Shaping a nanobody against a Caulobacter DUF1801 protein

How does a binder cover a surface where greasy side chains lie beside positive charges and exposed backbone? Burying hydrocarbon is generally favorable, but a polar group stripped of water needs a new partner. That is the problem posed by this site on a DUF1801 domain-containing protein from Caulobacter. Nothing here is measured in a lab: the structures are modelled, and every outcome is computed from them.

Target sequence: MVQSRAANVDDFMQEVAPERRPALDQLRTLCLRAFGPESECMAFGMPAYGPPKLPWIAFNSQKQHIAFYVGQTAMEAFSARLADIDHGKGCVRWRRPDKMDFDLIADMLEHVRLRTKQDPA

Starting nanobody: EVQLVESGGGTVQPGGSLRLSCEVSGTIGSFGAAGWDRQAPGKQRELVATIFSNGGTAYADSVKGRFAISRDKDKNTVYLEMNNLKPEDTAVYYCDVVYWDPDLETFGQSWGQGTQVTVSS

Backbone model:
């Protein structure tokens, strides 16, 4: 697992490869939309969203792929849509940024958001 | 498997001091945070102190200035130094650690079994 020493996500984005940056910027935009700017932090050397001690989700630019970490509950809930996508027990992987499925990512983020009860009254 | 063992609890007079220890055993990926909660009989469990991987700390208002959390990376142990103890500090104290679980590709959290602290005349 690649671990950045960046103090914040803005600095992290300056470190990533230029060919991945537009896709990672879009991923960040979706995360900020789902959880708000106050949820954004660096955890375990990667951008993360949620409480600083125990974030709900994270993403990273790994050596060979972009990784999206959403937790097992979301991975199980979306297993049918993940069937033909490279994934592990807790992450979805894309070797090519142009293959990233942002509709799937948005739906997974909404699923996590509803579980955290982030809806305003 | 990550296991936590608390020690250092006991009975002390008001104004006294205790040091709780939490030894973390097992294999963890990256350390993210550790902390202590407490629960008095008939009361809700409350967060007492947190230490983050960057060395930052946070405390409940009721213990600020009296309690200090620290971590010894070499011994993989988290400490809670409790000074100027009061009867309202009587509780079971639970430690926890937050880490990266490389097998599940998510944030892991483990809790200890608790250690009793009693402050009585």
């Amino acid at each position: 697992m690649v671990q950045s020493r960046a103090a914040n996500v803005d600095d992290f984005m300056q470190e990533v490869a230029p060919e991945r940056r537009p896709a990672l910027d879009q991923l960040r935009t979706l995360c900020l939309r789902a959880f708000g700017p106050e949820s954004e932090c660096m955890a375990f050397g990667m951008p993360a969203y949620g409480p600083p001690k125990l974030p709900w989700i994270a993403f990273n630019s790994q050596k060979q792929h972009i990784a999206f970490y959403v937790g097992q509950t979301a991975m199980e809930a979306f297993s049918a849509r993940l069937a033909d996508i490279d994934h592990g027990k807790g992450c979805v992987r894309w070797r090519r940024p142009d293959k990233m499925d942002f509709d799937l990512i948005a739906d997974m983020l909404e699923h996590v958001r509803l579980r955290t009860k982030q809806d305003p009254a | 498997e990550v296991q936590l063992v608390e020690s250092g609890g006991g009975t002390v007079q008001p104004g006294g001091s205790l040091r709780l220890s939490c030894e973390v055993s097992g294999t963890i990926g990256s350390f993210g945070a550790a902390g202590w909660d407490r629960q008095a009989p008939g009361k809700q469990r409350e967060l007492v102190a947190t230490i983050f991987s960057n060395g930052g700390t946070a405390y409940a208002d009721s213990v600020k200035g009296r309690f200090a959390i620290s971590r010894d990376k070499d011994k993989n142990t988290v400490y809670l130094e409790m000074n100027n103890l009061k009867p309202e500090d009587t509780a079971v104290y639970y430690c926890d650690v937050v880490y990266w679980d490389p097998d599940l590709e998510t944030f892991g959290q483990s809790w200890g079994q608790g250690t009793q602290v009693t402050v009585s005349s």

Numbering is sequential along each chain rather than by an antibody scheme. In the starting model, binder A33, T50, F52 and V98 surround target K53, with which binder D96 forms a salt bridge. In CDR3, V98, W100 and F107 lie against target F44, and E105 pairs with target R93. Each mutant is made from, and compared with, the best design so far, called the reference.

Applied to the starting reference, L104E with Q109N is predicted to disfavor binding strongly. In CDR3, E104 gains a salt bridge to target K89, and N109 settles against target L54. However, binder S30 loses its hydrogen bond to target Q3, and binder W100 leaves target M46. A new ion pair need not improve the whole interface.

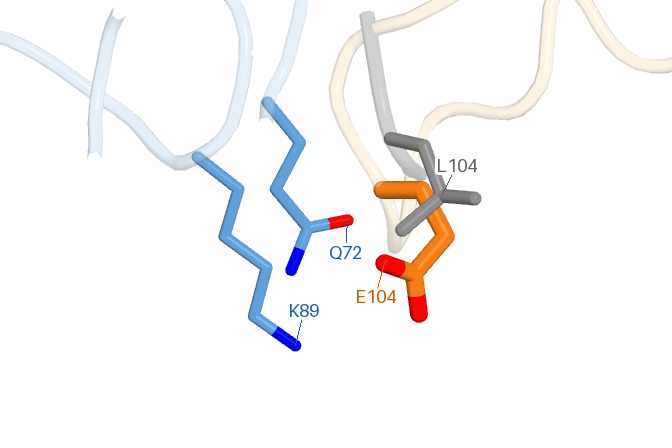
L104E near target Q72 and K89, with the old side chain gray, the new one orange and target residues blue. Dashes in these pictures mark polar contacts in a single prediction; some don't hold up in repeat predictions, and the text doesn't count them.

In the model, the S30N, E105M mutant seems to bind far less strongly than the reference. CDR1 residue 30 trades its hydrogen bond to target Q3 for packing against M1 and Q3. In CDR3, E105 pairs with target R93 and hydrogen-bonds to the backbone of K89 and G90, whereas methionine only rests on C91. Losing the carboxylate is probably the greater cost.

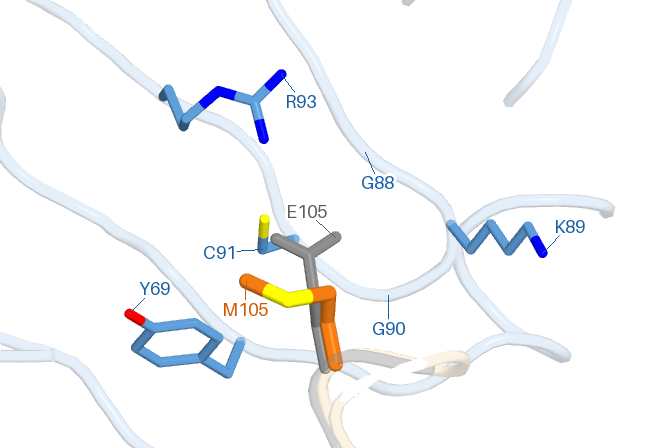
E105M beside target K89, G90, C91 and R93.

G32N with G108K — predicted call: better. In CDR1, a glycine that merely grazes target F44 becomes an asparagine hydrogen-bonded to the backbone of target P52 and K53. In CDR3, K108 gains only a faint contact with target L54, and F107 adds target A43. Satisfying backbone groups is the likelier benefit, and both mutations enter the reference.

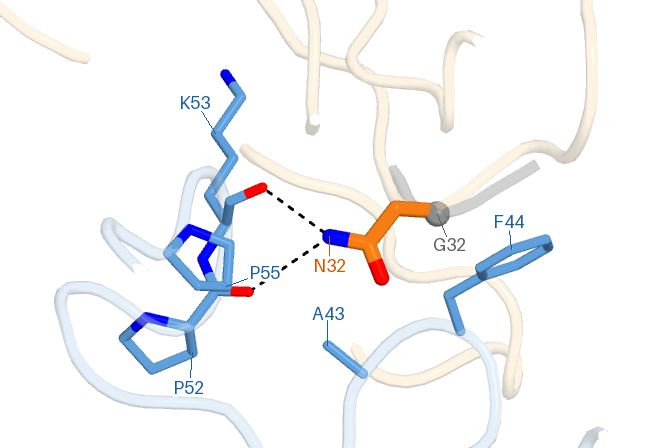
G32N beside target F44, P52 and K53.

Our calculations indicate that F52I with D103S disfavors complex formation. In CDR2, the F52 ring lies against target P52 and K53, but isoleucine makes no lasting contact, perhaps for lack of reach. CDR3 residue 103 only brushes target K89 in either form.

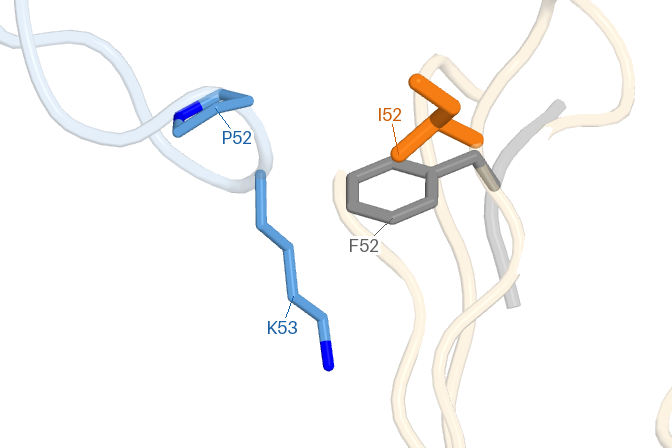
F52I beside target P52 and K53.

Applied to the reference, N32V with F107N greatly weakens predicted binding. The backbone hydrogen bonds of N32 disappear, as does the packing of F107 against target A43, F44 and P55. The nanobody docks differently, with V32 on target T29 and N107 on target P37, suggesting that the lost contacts help to position it.

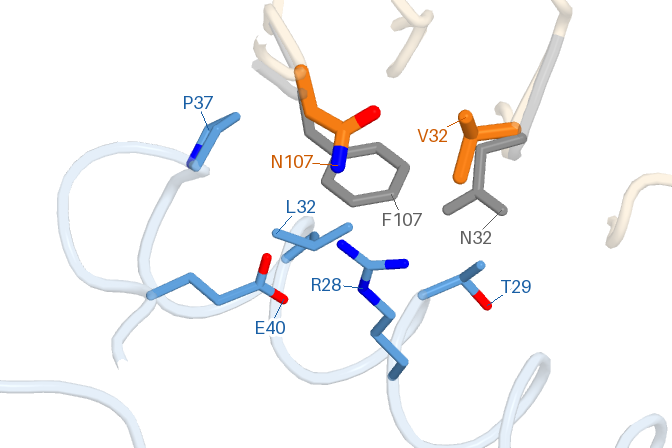
F107N and N32V near target T29 and P37, with the old binder laid onto the new pose.

The G35F, L104W mutant is expected to bind much less strongly than the reference. Beforehand, G35 in CDR1 skims target K53, while L104 in CDR3 touches target Q72 and shares a backbone hydrogen bond with G90. The mutant cannot be placed reliably, so its contacts offer no explanation, although crowding is plausible.

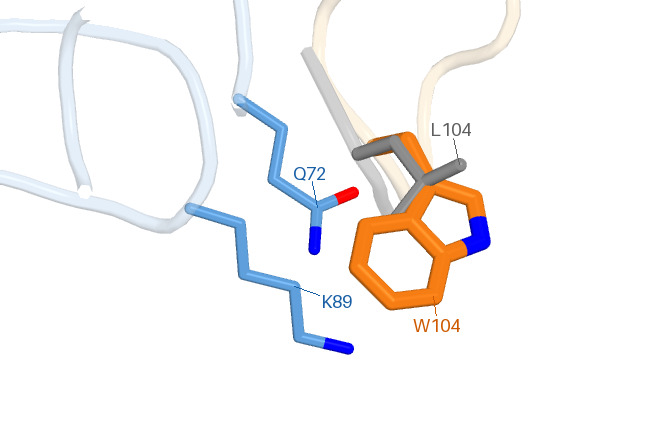
L104W with target Q72 and K89.

A33S with F107Y — predicted call: far worse. In CDR1, serine loosens the contact that alanine makes with target K53. Tyrosine 107 keeps target F44 but exchanges A43 and P55 for L54, and binder E105 loses its hydrogen bond to target K89. Added hydroxyls may suit these packing positions poorly.

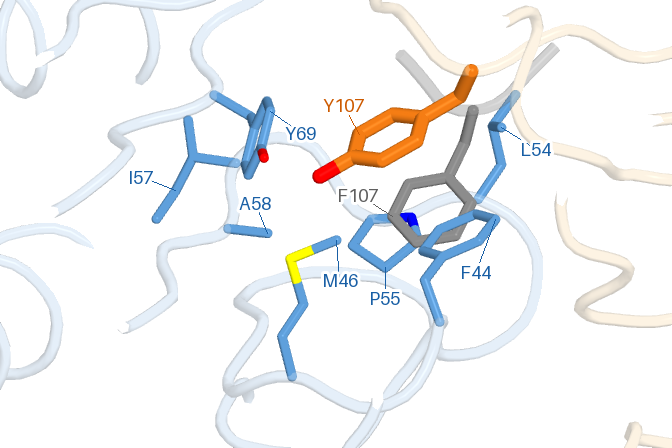
F107Y among target F44, L54, P55 and I57.

Our calculations indicate that W100L with T106S favors complex formation. Leucine keeps target M1, F44 and Y69 while giving up M46, and S106, like the threonine, makes only glancing contacts. Binder N32 gains packing against target A43 and F44, and binder F107 shifts from target A43 to I57, though binder E105 loses some contacts. Smaller CDR3 side chains may let the loops settle differently. Both mutations are carried forward.

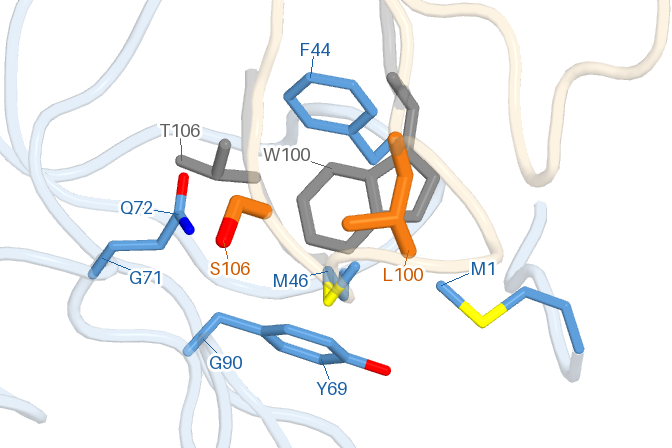
W100L and T106S with target M1, F44, M46, Y69 and G71.

Applied to this new reference, L100F with L104F is predicted to disfavor binding. F104 adds contact with target K89, but F100 loses target M1, and binder F107 comes away from target I57 and Y69. The added rings may unseat the one already there.

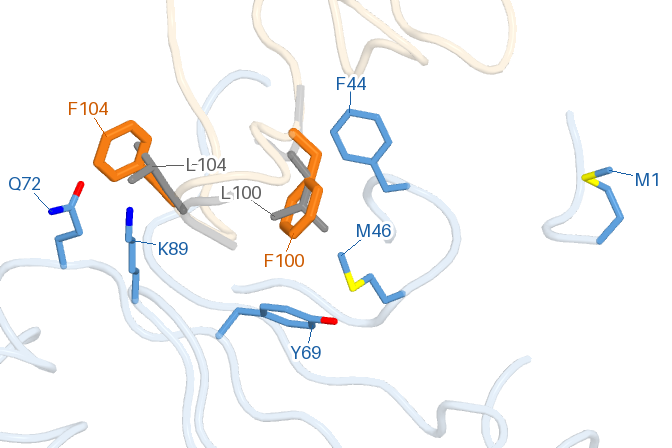
L100F and L104F with target M1, F44, Y69, Q72 and K89.

It seems from the model that the F31T, A34Y mutant binds far more weakly. In CDR1, T31 sits more firmly against target F44 than phenylalanine does, while residue 34 still scarcely meets target K53. Nearby, binder S30 loses its side-chain hydrogen bond to target Q3, and binder N32 its bond to the backbone of target F44. Other contacts form, so the cause is unclear.

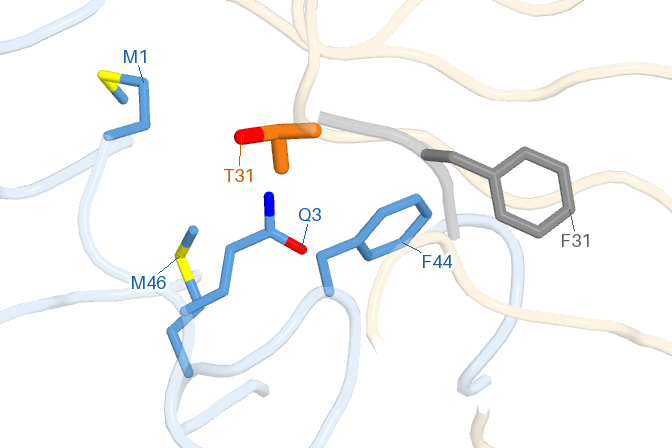
F31T near target M1, Q3, F44 and M46.

G35Y with F52G — predicted call: far worse. Y35 now presses against target K53, but glycine 52 abandons target P52 and K53, and binder N32 loses its hydrogen bonds to both. A ring at 35 apparently cannot stand in for one at 52.

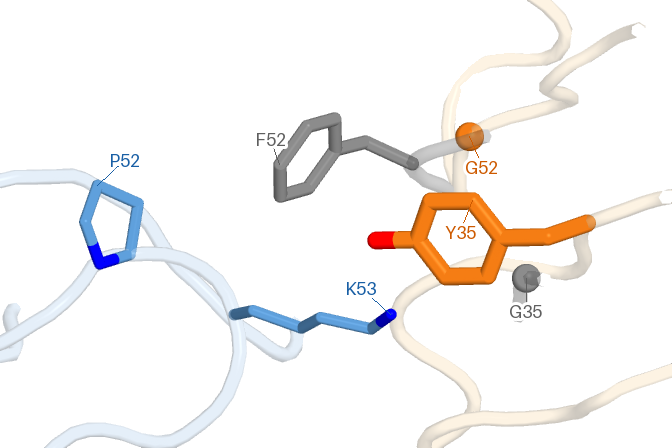
F52G and G35Y around target P52 and K53.

By our calculations, L100Y with F107V strongly disfavors complex formation. F107 spans target F44, P55, I57, A58 and Y69, whereas valine reaches only F44. Y100 keeps target M1 but loses F44 and Y69, and binder L104 lets go of target Q72 and G90. Much of the hydrophobic patch is probably left uncovered.

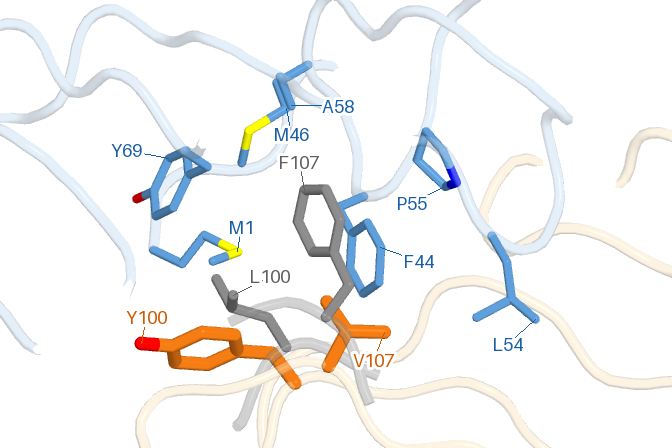
F107V and L100Y with target M1, F44, P55 and Y69.

Introduced into the reference, N32K with F52S sharply reduces predicted binding. Lysine retains the hydrogen bond to target P52 but not those to F44 and K53, and serine 52 makes no stable contact. Binder A33 and T50 also part from target K53, whose positive charge may repel the new lysine.

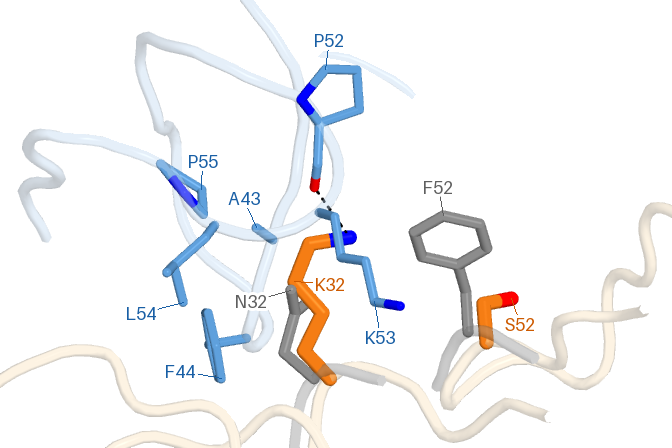
N32K and F52S near target F44, P52 and K53.

The modelled G35N, V98G mutant appears to bind far less strongly than the reference. In CDR3, V98 contacts target F44, K53 and L54, while glycine just grazes F44. Target K53 gains binder N35 and a salt bridge to binder D37, but loses binder A33 and T50. Its new partners apparently cannot make up for the missing packing.

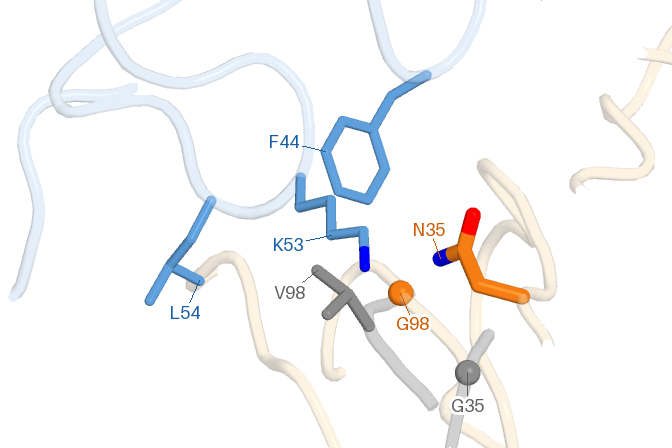
V98G and G35N with target F44, K53 and L54.

G35Y with F107M — predicted call: far worse. Methionine holds target F44, P55 and I57 but misses A58 and Y69. Y35 meets target K53 as binder A33 and T50 lose it. Every replacement of G35 accompanies a large loss, suggesting that the lysine needs this space, though none is tested alone.

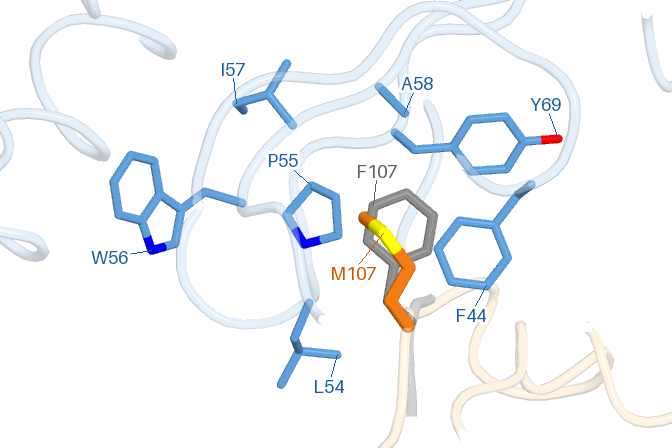
F107M among target F44, P55, I57, A58 and Y69.

Our calculations indicate that A34L with S106Q is roughly neutral toward complex formation. Residue 34 loses its faint contact with target K53. Q106 hydrogen-bonds to target Q72, which serine only brushes, but binder L104 leaves Q72 and binder S30 loses its bond to target Q3. Gains and losses may cancel, and the reference stands.

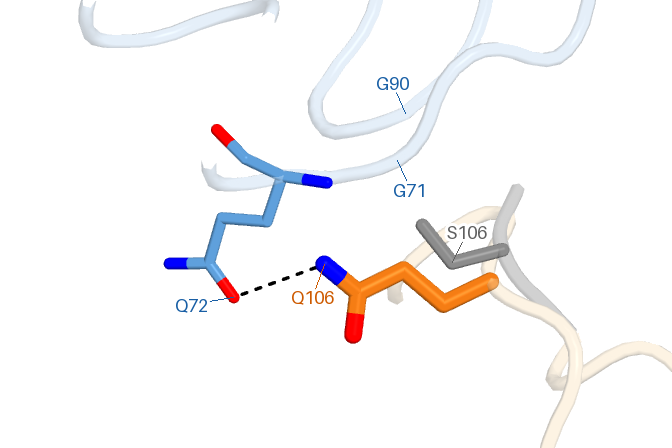
S106Q beside target G71, Q72 and G90.

Applied to the reference, S30I with T50D is predicted to favor binding. Isoleucine gives up serine's hydrogen bond but lies against target M1, Q3 and F44. In CDR2, aspartate preserves threonine's contact with target K53 and adds a salt bridge, plausibly helping binder D96 to offset the enclosed charge. Either mutation could be responsible, and both are kept.

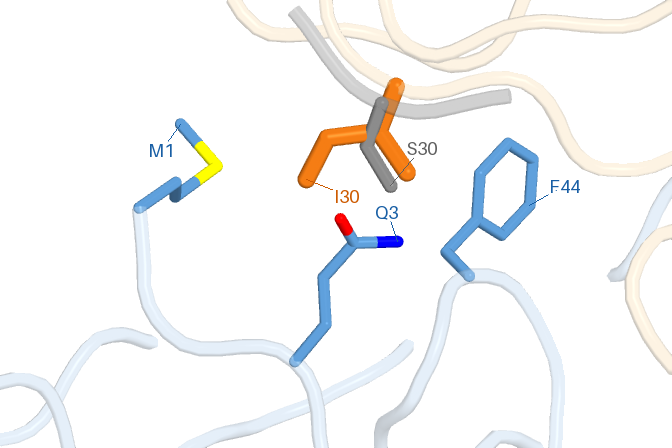
S30I beside target M1, Q3 and F44.

The I30T, L100I mutant is expected to bind about as strongly as the reference, which is retained. T30 keeps the same partners as isoleucine, I100 holds target F44 and Y69 but loses M1, and binder E105 loosens from target K89 and G90. Positions 30 and 100 seem to tolerate these branched alternatives.

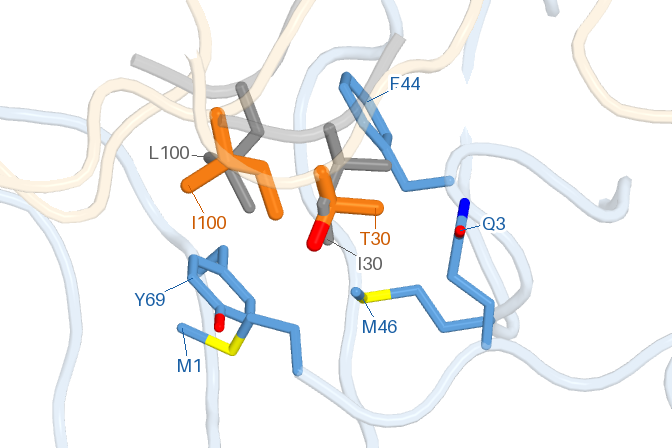
L100I and I30T with target M1, Q3, F44 and Y69.

The best design overall carries S30I, G32N, T50D, W100L, T106S and G108K. It is predicted to bind far better than the start, with a confidently modelled interface.

Final sequence: EVQLVESGGGTVQPGGSLRLSCEVSGTIGIFNAAGWDRQAPGKQRELVADIFSNGGTAYADSVKGRFAISRDKDKNTVYLEMNNLKPEDTAVYYCDVVYLDPDLESFKQSWGQGTQVTVSS

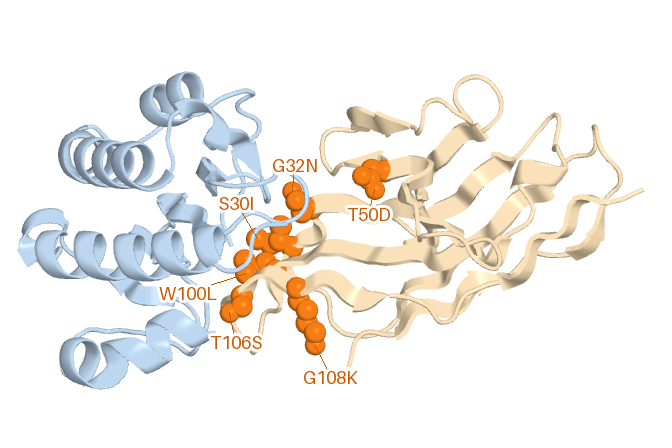
The final complex, with the target pale blue, the binder pale orange and side chains that differ from the start as orange spheres.

What does this target want? Because the mutations come in pairs, preferences at single positions are inferences. The predictions favor a snug, acidic pocket for target K53, with carboxylates at binder 50 and 96 and walls formed by binder A33, F52 and V98. They also favor asparagine at binder 32 to bond with the neighboring target backbone.

Over the hydrophobic patch around target F44, they favor phenylalanine at binder 107, leucine or isoleucine at 100, and isoleucine or threonine at 30. Toward target G90 and R93, they favor keeping binder L104 and the carboxylate of E105. They argue against adding a side chain at binder 35, replacing the phenylalanines at 52 or 107, stripping the side chain from 98, and placing aromatic bulk at 100 and 104.